# Fitting a minibinder to a bacterial PIN domain

A lysine projects from a helix of the target, a bacterial PIN domain-containing protein, offering a charged tip on a long hydrocarbon stem. Arginines and leucines surround it. The binder is a helical protein of 93 residues.

Target sequence: MYTLDTNAIIYYLNGDKDAVQFLNKILARPVTLYVSAMVEIELFSSKNVSQIELSNIEAILETTFNVPIDSRVARLAAKLRRDFNIKIPDSAIAATALLTNTTLITRNDKDFRKIPDLKLERI

Starting binder: HHHKSEEERRREYEERRAFQMLMVDEIFRVLDELERELAKAKGEEAEEILELMDKLLDILIKVASYDPSPETGIAELRAELDKVFEEVEKFQQ

In silico complex, binder last:
């Protein structure tokens, strides 16, 4: 079971060989994929997103479980931000992965590695 | 030269996962109680409540990141949590 970071989805959509191979492998099985509401914010915030890109984003999100940033996620994210000096978006994504007890899939794991015992898969 | 059955391994994983999830729920319920007490508290009492909430969040990170695949470790986390719950008792009604 996995939580997807924003950049993992972007690299998949752009045809990155490693991201496509990894995500196609896990999507071939009945596996639960979580996506933080923060990731949705970041994906739909791009100013230069084409209609084709929007359709592809929606198709991926239909295969995932959206996790809201509720009080439990927010309080854990705030703790992670205080303790590890992590930006708000990354803290929300990391809190989501912790509370779902999943491995976070990301390309940019530098800041996430600051969090002890956060399970990471760098693609 | 054989593993536990697939059903046995799945059942044990599910039991550890359930225990882990109950601990997470328990921590958040106590955090909710402490938040209500914090709203009524002043001075040193408020600082003590904030410190207990921070200790609970430290334990939450360990519990949430616990790998239920290993058989060991969850009892140690439970004991750590129970020690903090003992400190919290004076704020519970």
């Amino acid at each position: 079971m996995y939580t997807l970071d924003t950049n993992a989805i972007i690299y998949y959509l752009n045809g990155d060989k490693d991201a496509v191979q990894f995500l196609n492998k896990i999507l071939a099985r009945p596996v639960t994929l979580y996506v933080s509401a923060m990731v949705e914010i970041e994906l739909f915030s791009s100013k230069n997103v084409s209609q084709i890109e929007l359709s592809n984003i929606e198709a991926i999100l239909e295969t995932t479980f959206n996790v809201p940033i509720d009080s439990r996620v927010a309080r854990l994210a705030a703790k992670l931000r205080r303790d590890f000096n992590i930006k708000i978006p990354d803290s929300a994504i990391a809190a989501t992965a912790l509370l779902t007890n999943t491995t976070l899939i990301t390309r940019n794991d530098k800041d996430f590695r600051k969090i002890p015992d956060l399970k990471l898969e760098r693609i | 030269h054989h593993h536990k059955s697939e059903e046995e391994r799945r059942r044990e994983y599910e039991e550890r996962r359930a225990f882990q999830m109950l601990m997470v729920d328990e921590i958040f319920r106590v955090l909710d109680e402490l938040e209500r007490e914090l709203a009524k508290a002043k001075g040193e009492e408020a600082e003590e409540i904030l410190e207990l909430m921070d200790k609970l969040l430290d334990i939450l990170i360990k519990v949430a990141s616990y790998d239920p695949s290993p058989e060991t470790g969850i009892a140690e986390l439970r004991a750590e949590l129970d020690k903090v719950f003992e400190e919290v008792e004076k704020f519970q009604q």

That lysine is the target's Lys79, which faces the binder's helix 2, while helix 1 faces the target's Arg72 and Arg75. Every structure and effect described here is computed, not measured. Mutations always refer to the binder.

## Candidate 1: Q20W, D25Q, S65M, P68Y

In the starting binder, Gln20 hydrogen-bonds to the target's Asn101, which Pro68 grazes. Asp25 forms a salt bridge with the target's Arg72, and Ser65 rests against its Asp117.

This variant is predicted to be a severely compromised binder, with no reliable placement on the target. Lost charge pairing or added bulk could be responsible, but the mutations cannot be separated.

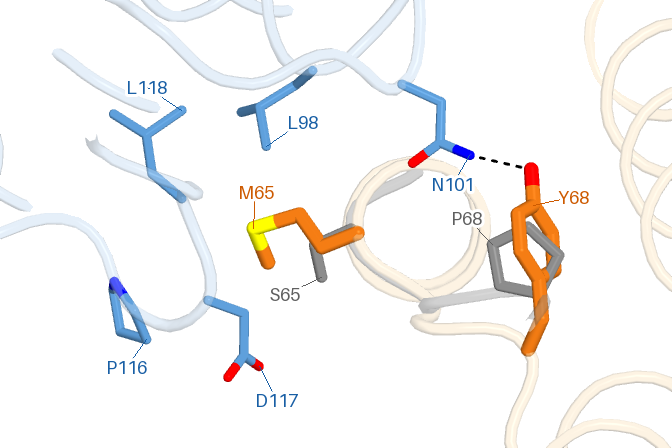
S65M and P68Y near the target's Leu98, Asn101 and Asp117, with old side chains gray, new ones orange and target residues blue. The close-ups each come from a single predicted structure, whose polar contacts are dashed; the description keeps to bonds found in a majority of the models.

## Candidate 2: A64M

Ala64, on helix 2, sits against the target's Leu98.

Versus the best design so far, still the starting sequence, A64M is probably a far weaker binder. No trustworthy complex emerges. Methionine suits leucine chemically, so the likely problem is lack of room.

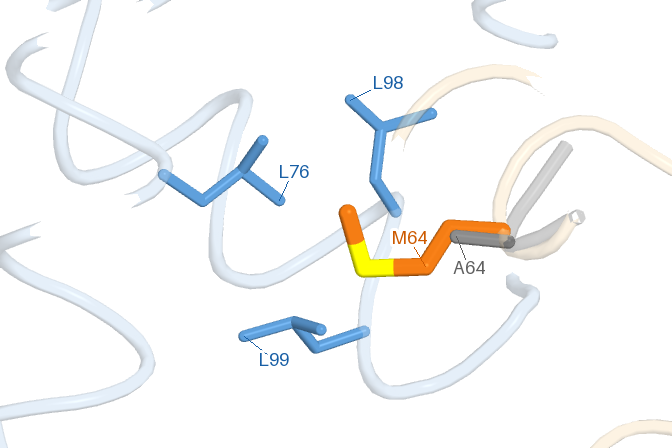
A64M overlaid on the earlier pose, beside the target's Leu76, Leu98 and Leu99.

## Candidate 3: S65A

This mutation removes the hydroxyl from Ser65, the helix 2 residue lying against the target's Asp117.

With S65A, the binder ends up binding better in the prediction, and the mutation is kept. Ala65 still touches Asp117, while the binder's Asp54 comes near the like-charged target Asp83. These contacts do not explain the gain, though alanine's preference for helices may contribute.

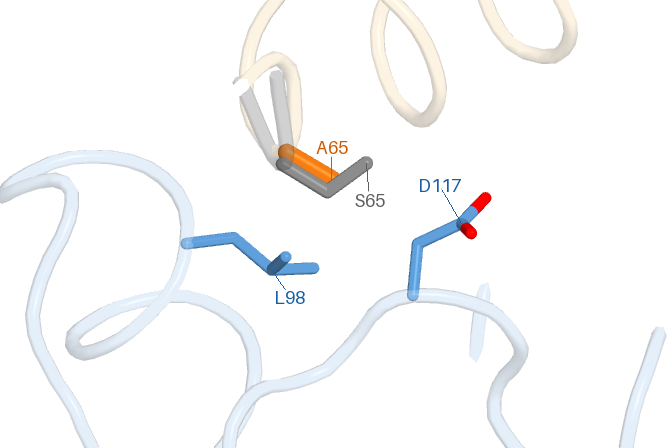
S65A with the target's Leu98 and Asp117.

## Candidate 4: D25Q, D32N, D58N, A64F

The binder's Asp25, Asp32 and Asp58 form salt bridges with the target's Arg72, Arg75 and Lys79, respectively. Asp58 also lies near the target's Asp83, and Ala64 meets its Leu98.

Carrying these mutations, the binder is expected to attach far less firmly, and its position becomes uncertain. Neutral amides cannot form salt bridges, and phenylalanine may crowd position 64 as methionine seemed to. Either could suffice.

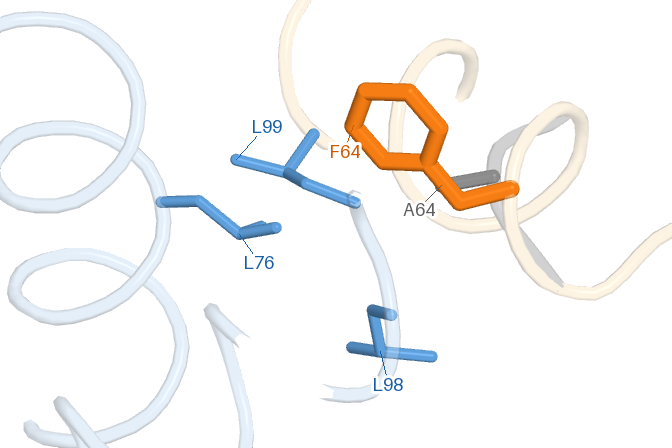
A64F superimposed on the earlier pose, near the target's Leu76, Leu98 and Leu99.

## Candidate 5: L57A

Leu57, on helix 2, lies against the target's Lys79.

For this binder, L57A is predicted to hinder binding. Ala57 still reaches Lys79, but the binder's Asp54 loses its salt bridge to the target's Arg82. Leucine probably covers the lysine's hydrocarbon stem more fully than a methyl group can.

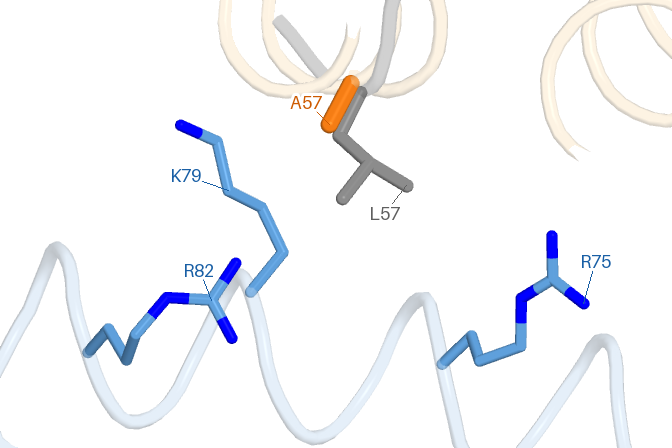
L57A among the target's Arg75, Lys79 and Arg82.

## Candidate 6: R17Y, L31W

Both positions are on helix 1. Arg17 brushes the target's Thr100 and Asn101, and Leu31 just reaches its Arg75.

Computationally, this binder compares very unfavorably with the best design so far, and finds no dependable pose. The light original contacts explain little, although either aromatic ring might be hard to accommodate.

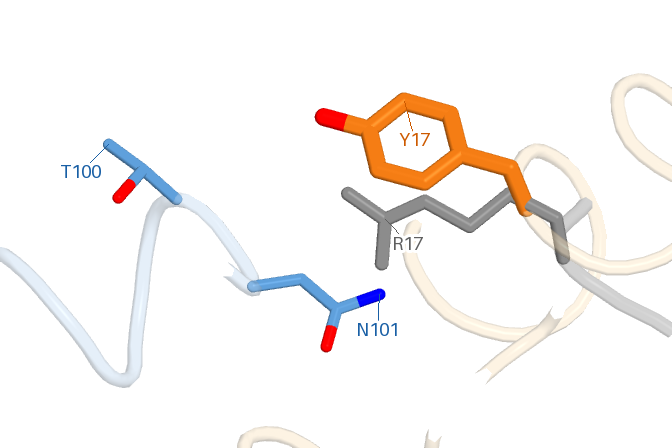
R17Y beside the target's Thr100 and Asn101.

## Candidate 7: L57T

Threonine now replaces the leucine that covers the target's Lys79.

Variant L57T behaves as a badly compromised binder in the prediction, without a credible docking position. Like alanine, threonine is shorter than leucine. It is also polar and branches next to the backbone, which suits helices poorly and may explain the larger loss.

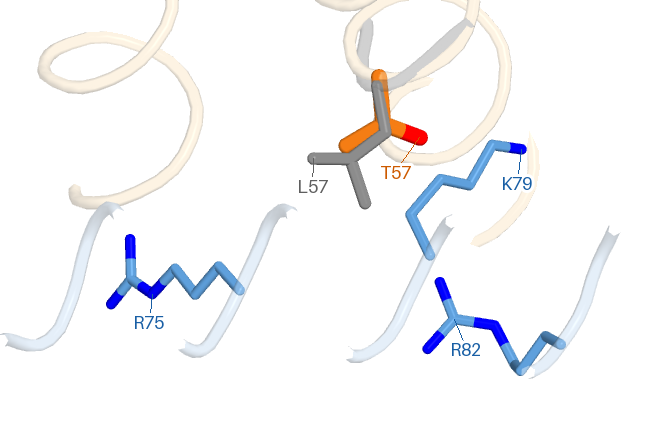
L57T with the target's Arg75, Lys79 and Arg82.

## Candidate 8: F28V, A41K

Phe28, on helix 1, nestles against the target's Arg72 and Leu99. Ala41 sits in a loop and makes no lasting target contact.

Versus the best design so far, this variant is probably much the weaker binder, and its placement is unresolved. Losing the broad aromatic face is the likelier cause, but A41K cannot be excluded.

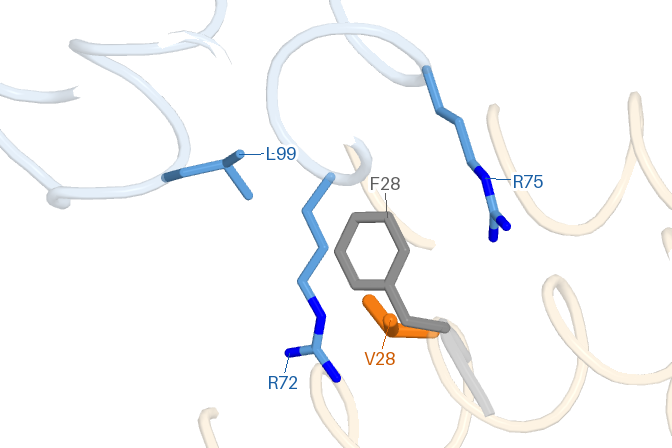
F28V laid over the earlier pose, with the target's Arg72, Arg75 and Leu99.

## Candidate 9: E35D, P70A

Glu35, on helix 1, forms a salt bridge with the target's Arg75. The loop residue Pro70 has no steady contact with the target.

The modelled binder ends up binding better, so both mutations carry forward. The shorter Asp35 keeps the bridge, and Ala70 stays out of contact. The binder's Pro68 now settles against the target's Asn101, while Phe28 loses the target's Leu99 and Asp32 loses Arg75. A changed loop shape might help, but neither mutation is tested alone.

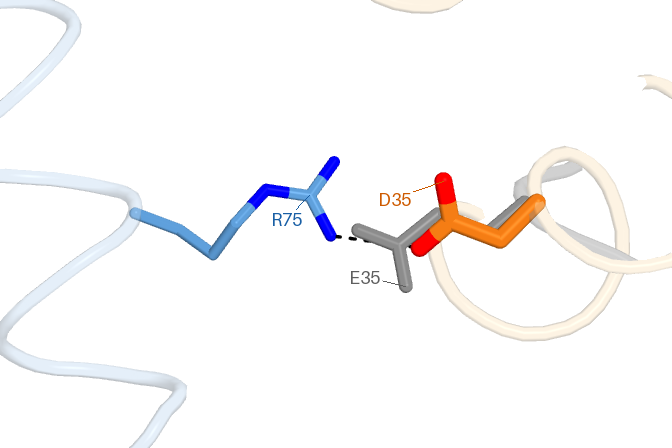
E35D and the target's Arg75.

## Candidate 10: F19Y, Y66F, E80K, E89K

Tyr66, in the loop after helix 2, grazes the target's Asn101. Phe19 on helix 1 and Glu80 and Glu89 on helix 3 make no persistent target contact.

Carrying these mutations, the binder is predicted to attach more firmly and becomes the best design so far. Phe66 hydrogen-bonds to Asn101 through the backbone, while the other new residues remain off the interface. The binder's Phe28 regains the target's Leu99, and Ile61 and Lys62 reach its Asp117. The binder may be seated more snugly, though the credit belongs to the set.

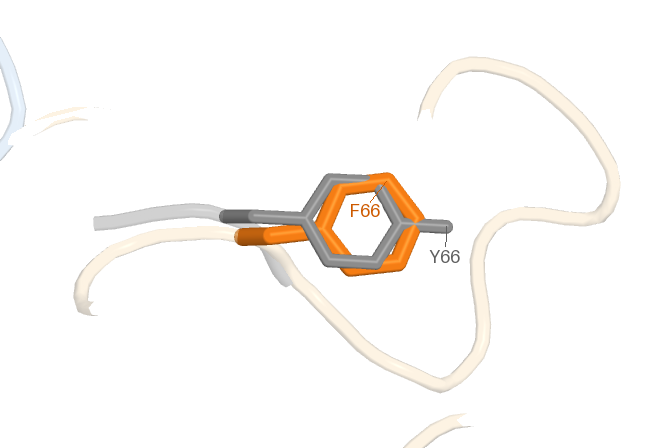
Y66F, with no target residue close enough to be drawn.

## Candidate 11: R17K, V24E

On helix 1, Arg17 skims the target's Leu99, Thr100 and Asn101, and Val24 lightly touches its Leu99.

This pair is predicted to hinder binding greatly. Lys17 only brushes the target's Met1, Glu24 stays by Leu99, and the backbone hydrogen bond between the binder's Ala64 and Asn101 disappears. Placing a charge beside a leucine may be costly, although R17K could also matter.

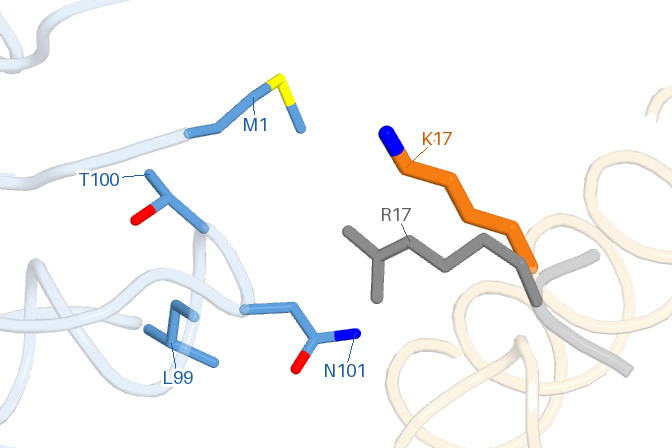
R17K with the target's Met1, Leu99, Thr100 and Asn101.

## Candidate 12: F28Y

This mutation adds a hydroxyl to Phe28, the ring lying against the target's Arg72 and Leu99.

Computationally, F28Y binds far less favorably than the best design so far. The binder shifts, leaving Tyr28 without a stable target contact. The site seems to need a nonpolar ring, perhaps because a hydroxyl finds neither space nor a partner there.

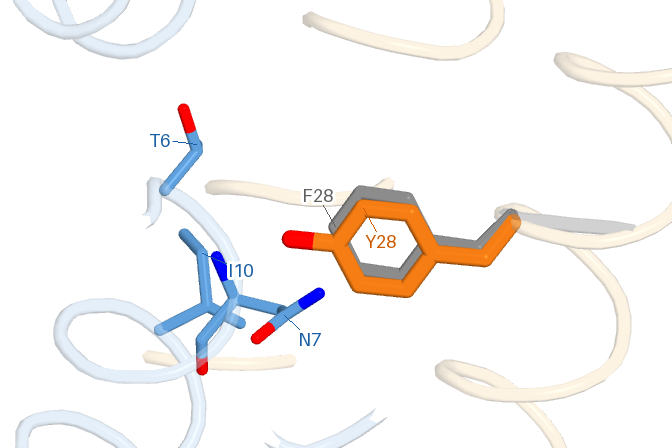
F28Y, with the earlier binder overlaid on the variant's pose, near the target's Thr6, Asn7 and Ile10.

## Candidate 13: Q20A, P68F

The binder's Gln20 now barely reaches the target's Asn101, while Pro68 rests against it.

This variant is predicted to be about equivalent to the best design so far, and is not adopted. Ala20 makes no steady contact, Phe68 still meets Asn101, and the binder's Ile61 loses the target's Leu80. Both positions appear to allow some change, unless opposing effects cancel.

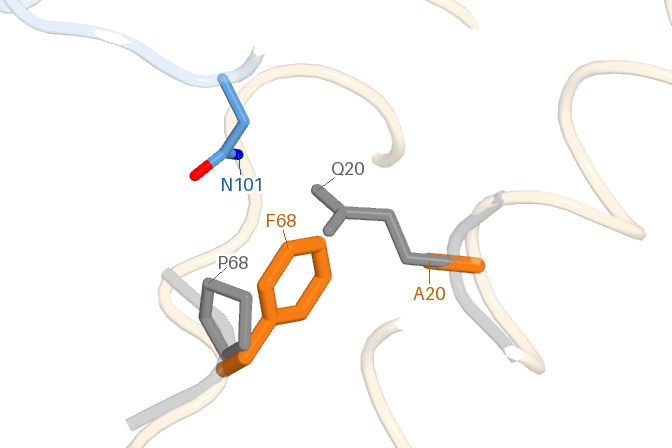
P68F and Q20A with the target's Asn101.

## Candidate 14: D35E, F66Y, A70P, K80E

These mutations restore starting residues. The binder's Asp35 pairs with the target's Arg75 and Phe66 has its backbone bond to Asn101, while Ala70 and Lys80 are out of contact.

Versus the best design so far, this variant is probably the weaker binder. Glu35 keeps the salt bridge, and Pro70 and Glu80 make no steady contact. Tyr66 merely grazes Asn101, and the binder's Lys62 loses its packing and salt bridge with the target's Asp117. This supports the earlier changes as a group without isolating any.

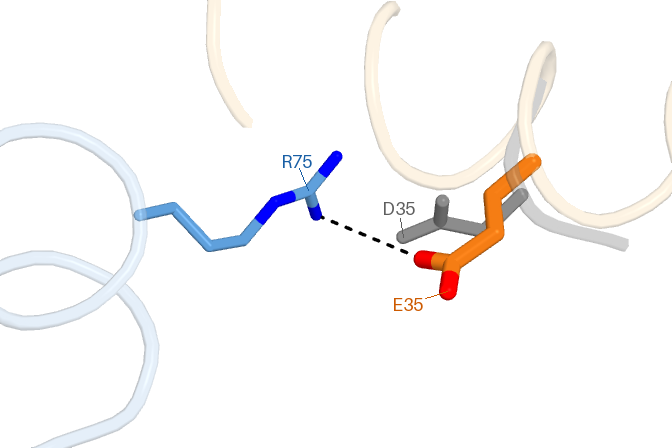
D35E beside the target's Arg75.

## Candidate 15: D58N, P68Y

The binder's Asp58 pairs with the target's Lys79 but sits near its negative Asp83. Pro68 lies against the target's Asn101.

The modelled binder ends up binding worse. Asn58 trades the salt bridge for a hydrogen bond to Lys79, and Tyr68 leaves Asn101. The binder's Ala64 moves from the target's Leu98 to Leu99 and loses its backbone bond to Asn101, while Ile61 loses Leu80. Any relief of repulsion is apparently outweighed, though either mutation could be responsible.

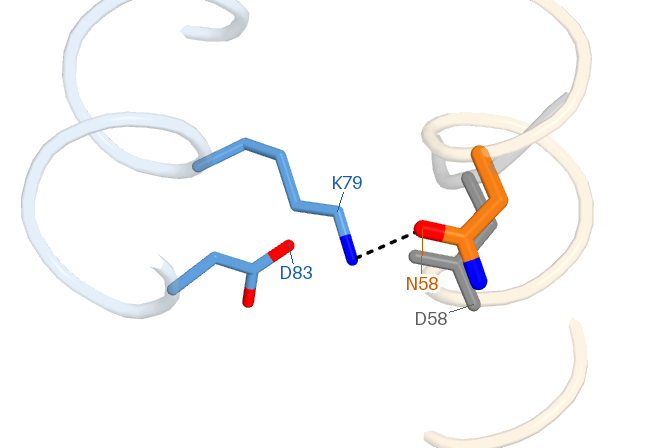
D58N with the target's Lys79 and Asp83.

## Candidate 16: L57D, I61W

On helix 2, Leu57 covers the target's Lys79, and Ile61 fits against its Leu76, Lys79, Leu80 and Asp117.

Carrying both mutations, the binder is expected to attach far less firmly, with no convincing pose. Aspartate complements lysine's charge but, like alanine and threonine, probably covers its stem poorly. Tryptophan may also overfill the space at position 61.

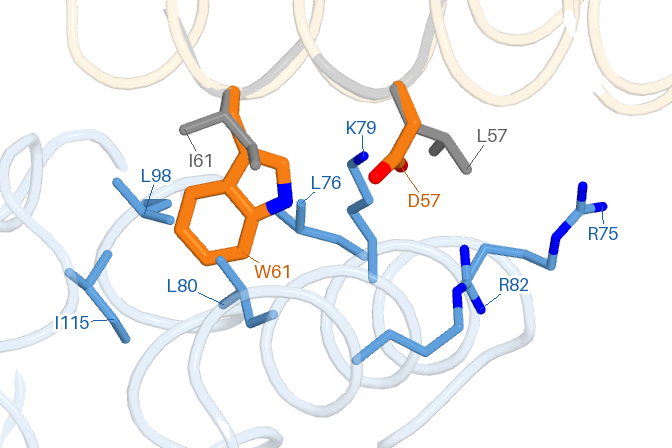
I61W and L57D overlaid on the earlier pose, near the target's Leu76, Lys79, Leu80 and Arg82.

## The resulting design

Candidate 10 is the best overall, combining F19Y, E35D, S65A, Y66F, P70A, E80K and E89K. It is predicted to bind far better than the starting design, with a confidently modelled interface.

Final binder: HHHKSEEERRREYEERRAYQMLMVDEIFRVLDELDRELAKAKGEEAEEILELMDKLLDILIKVAAFDPSAETGIAELRAKLDKVFEEVKKFQQ

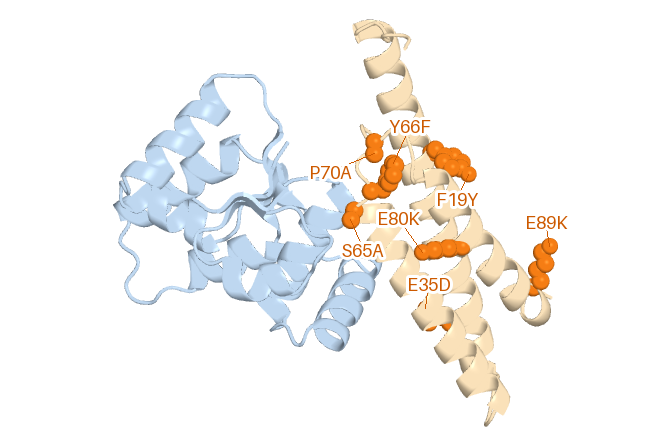
The final complex, with the target pale blue, the binder pale orange and side chains that differ from the start as orange spheres.

## What this target wants

The predictions favor a close-fitting nonpolar center: the binder's Phe28 against the target's Arg72 and Leu99, Leu57 along Lys79, and Ile61 against Leu76 and Leu80. Alanine suits binder positions 64 and 65, facing the target's Leu98 and Asp117.

Around this center, the favored design pairs opposite charges. The binder's Asp25 meets the target's Arg72, Asp35 meets Arg75, Asp54 and Asp58 meet Lys79, and Lys62 meets Asp117. The binder's Ala64 and Phe66 form backbone hydrogen bonds with the target's Asn101, and Pro68 rests against it.

Single mutations argue against bulk at binder position 64, short or polar residues at 57, and a hydroxyl on the ring at 28. With less certainty, since they come only in combinations, the predictions also discourage neutralizing the interface aspartates, shrinking Phe28, enlarging Ile61 or placing a charge at position 24.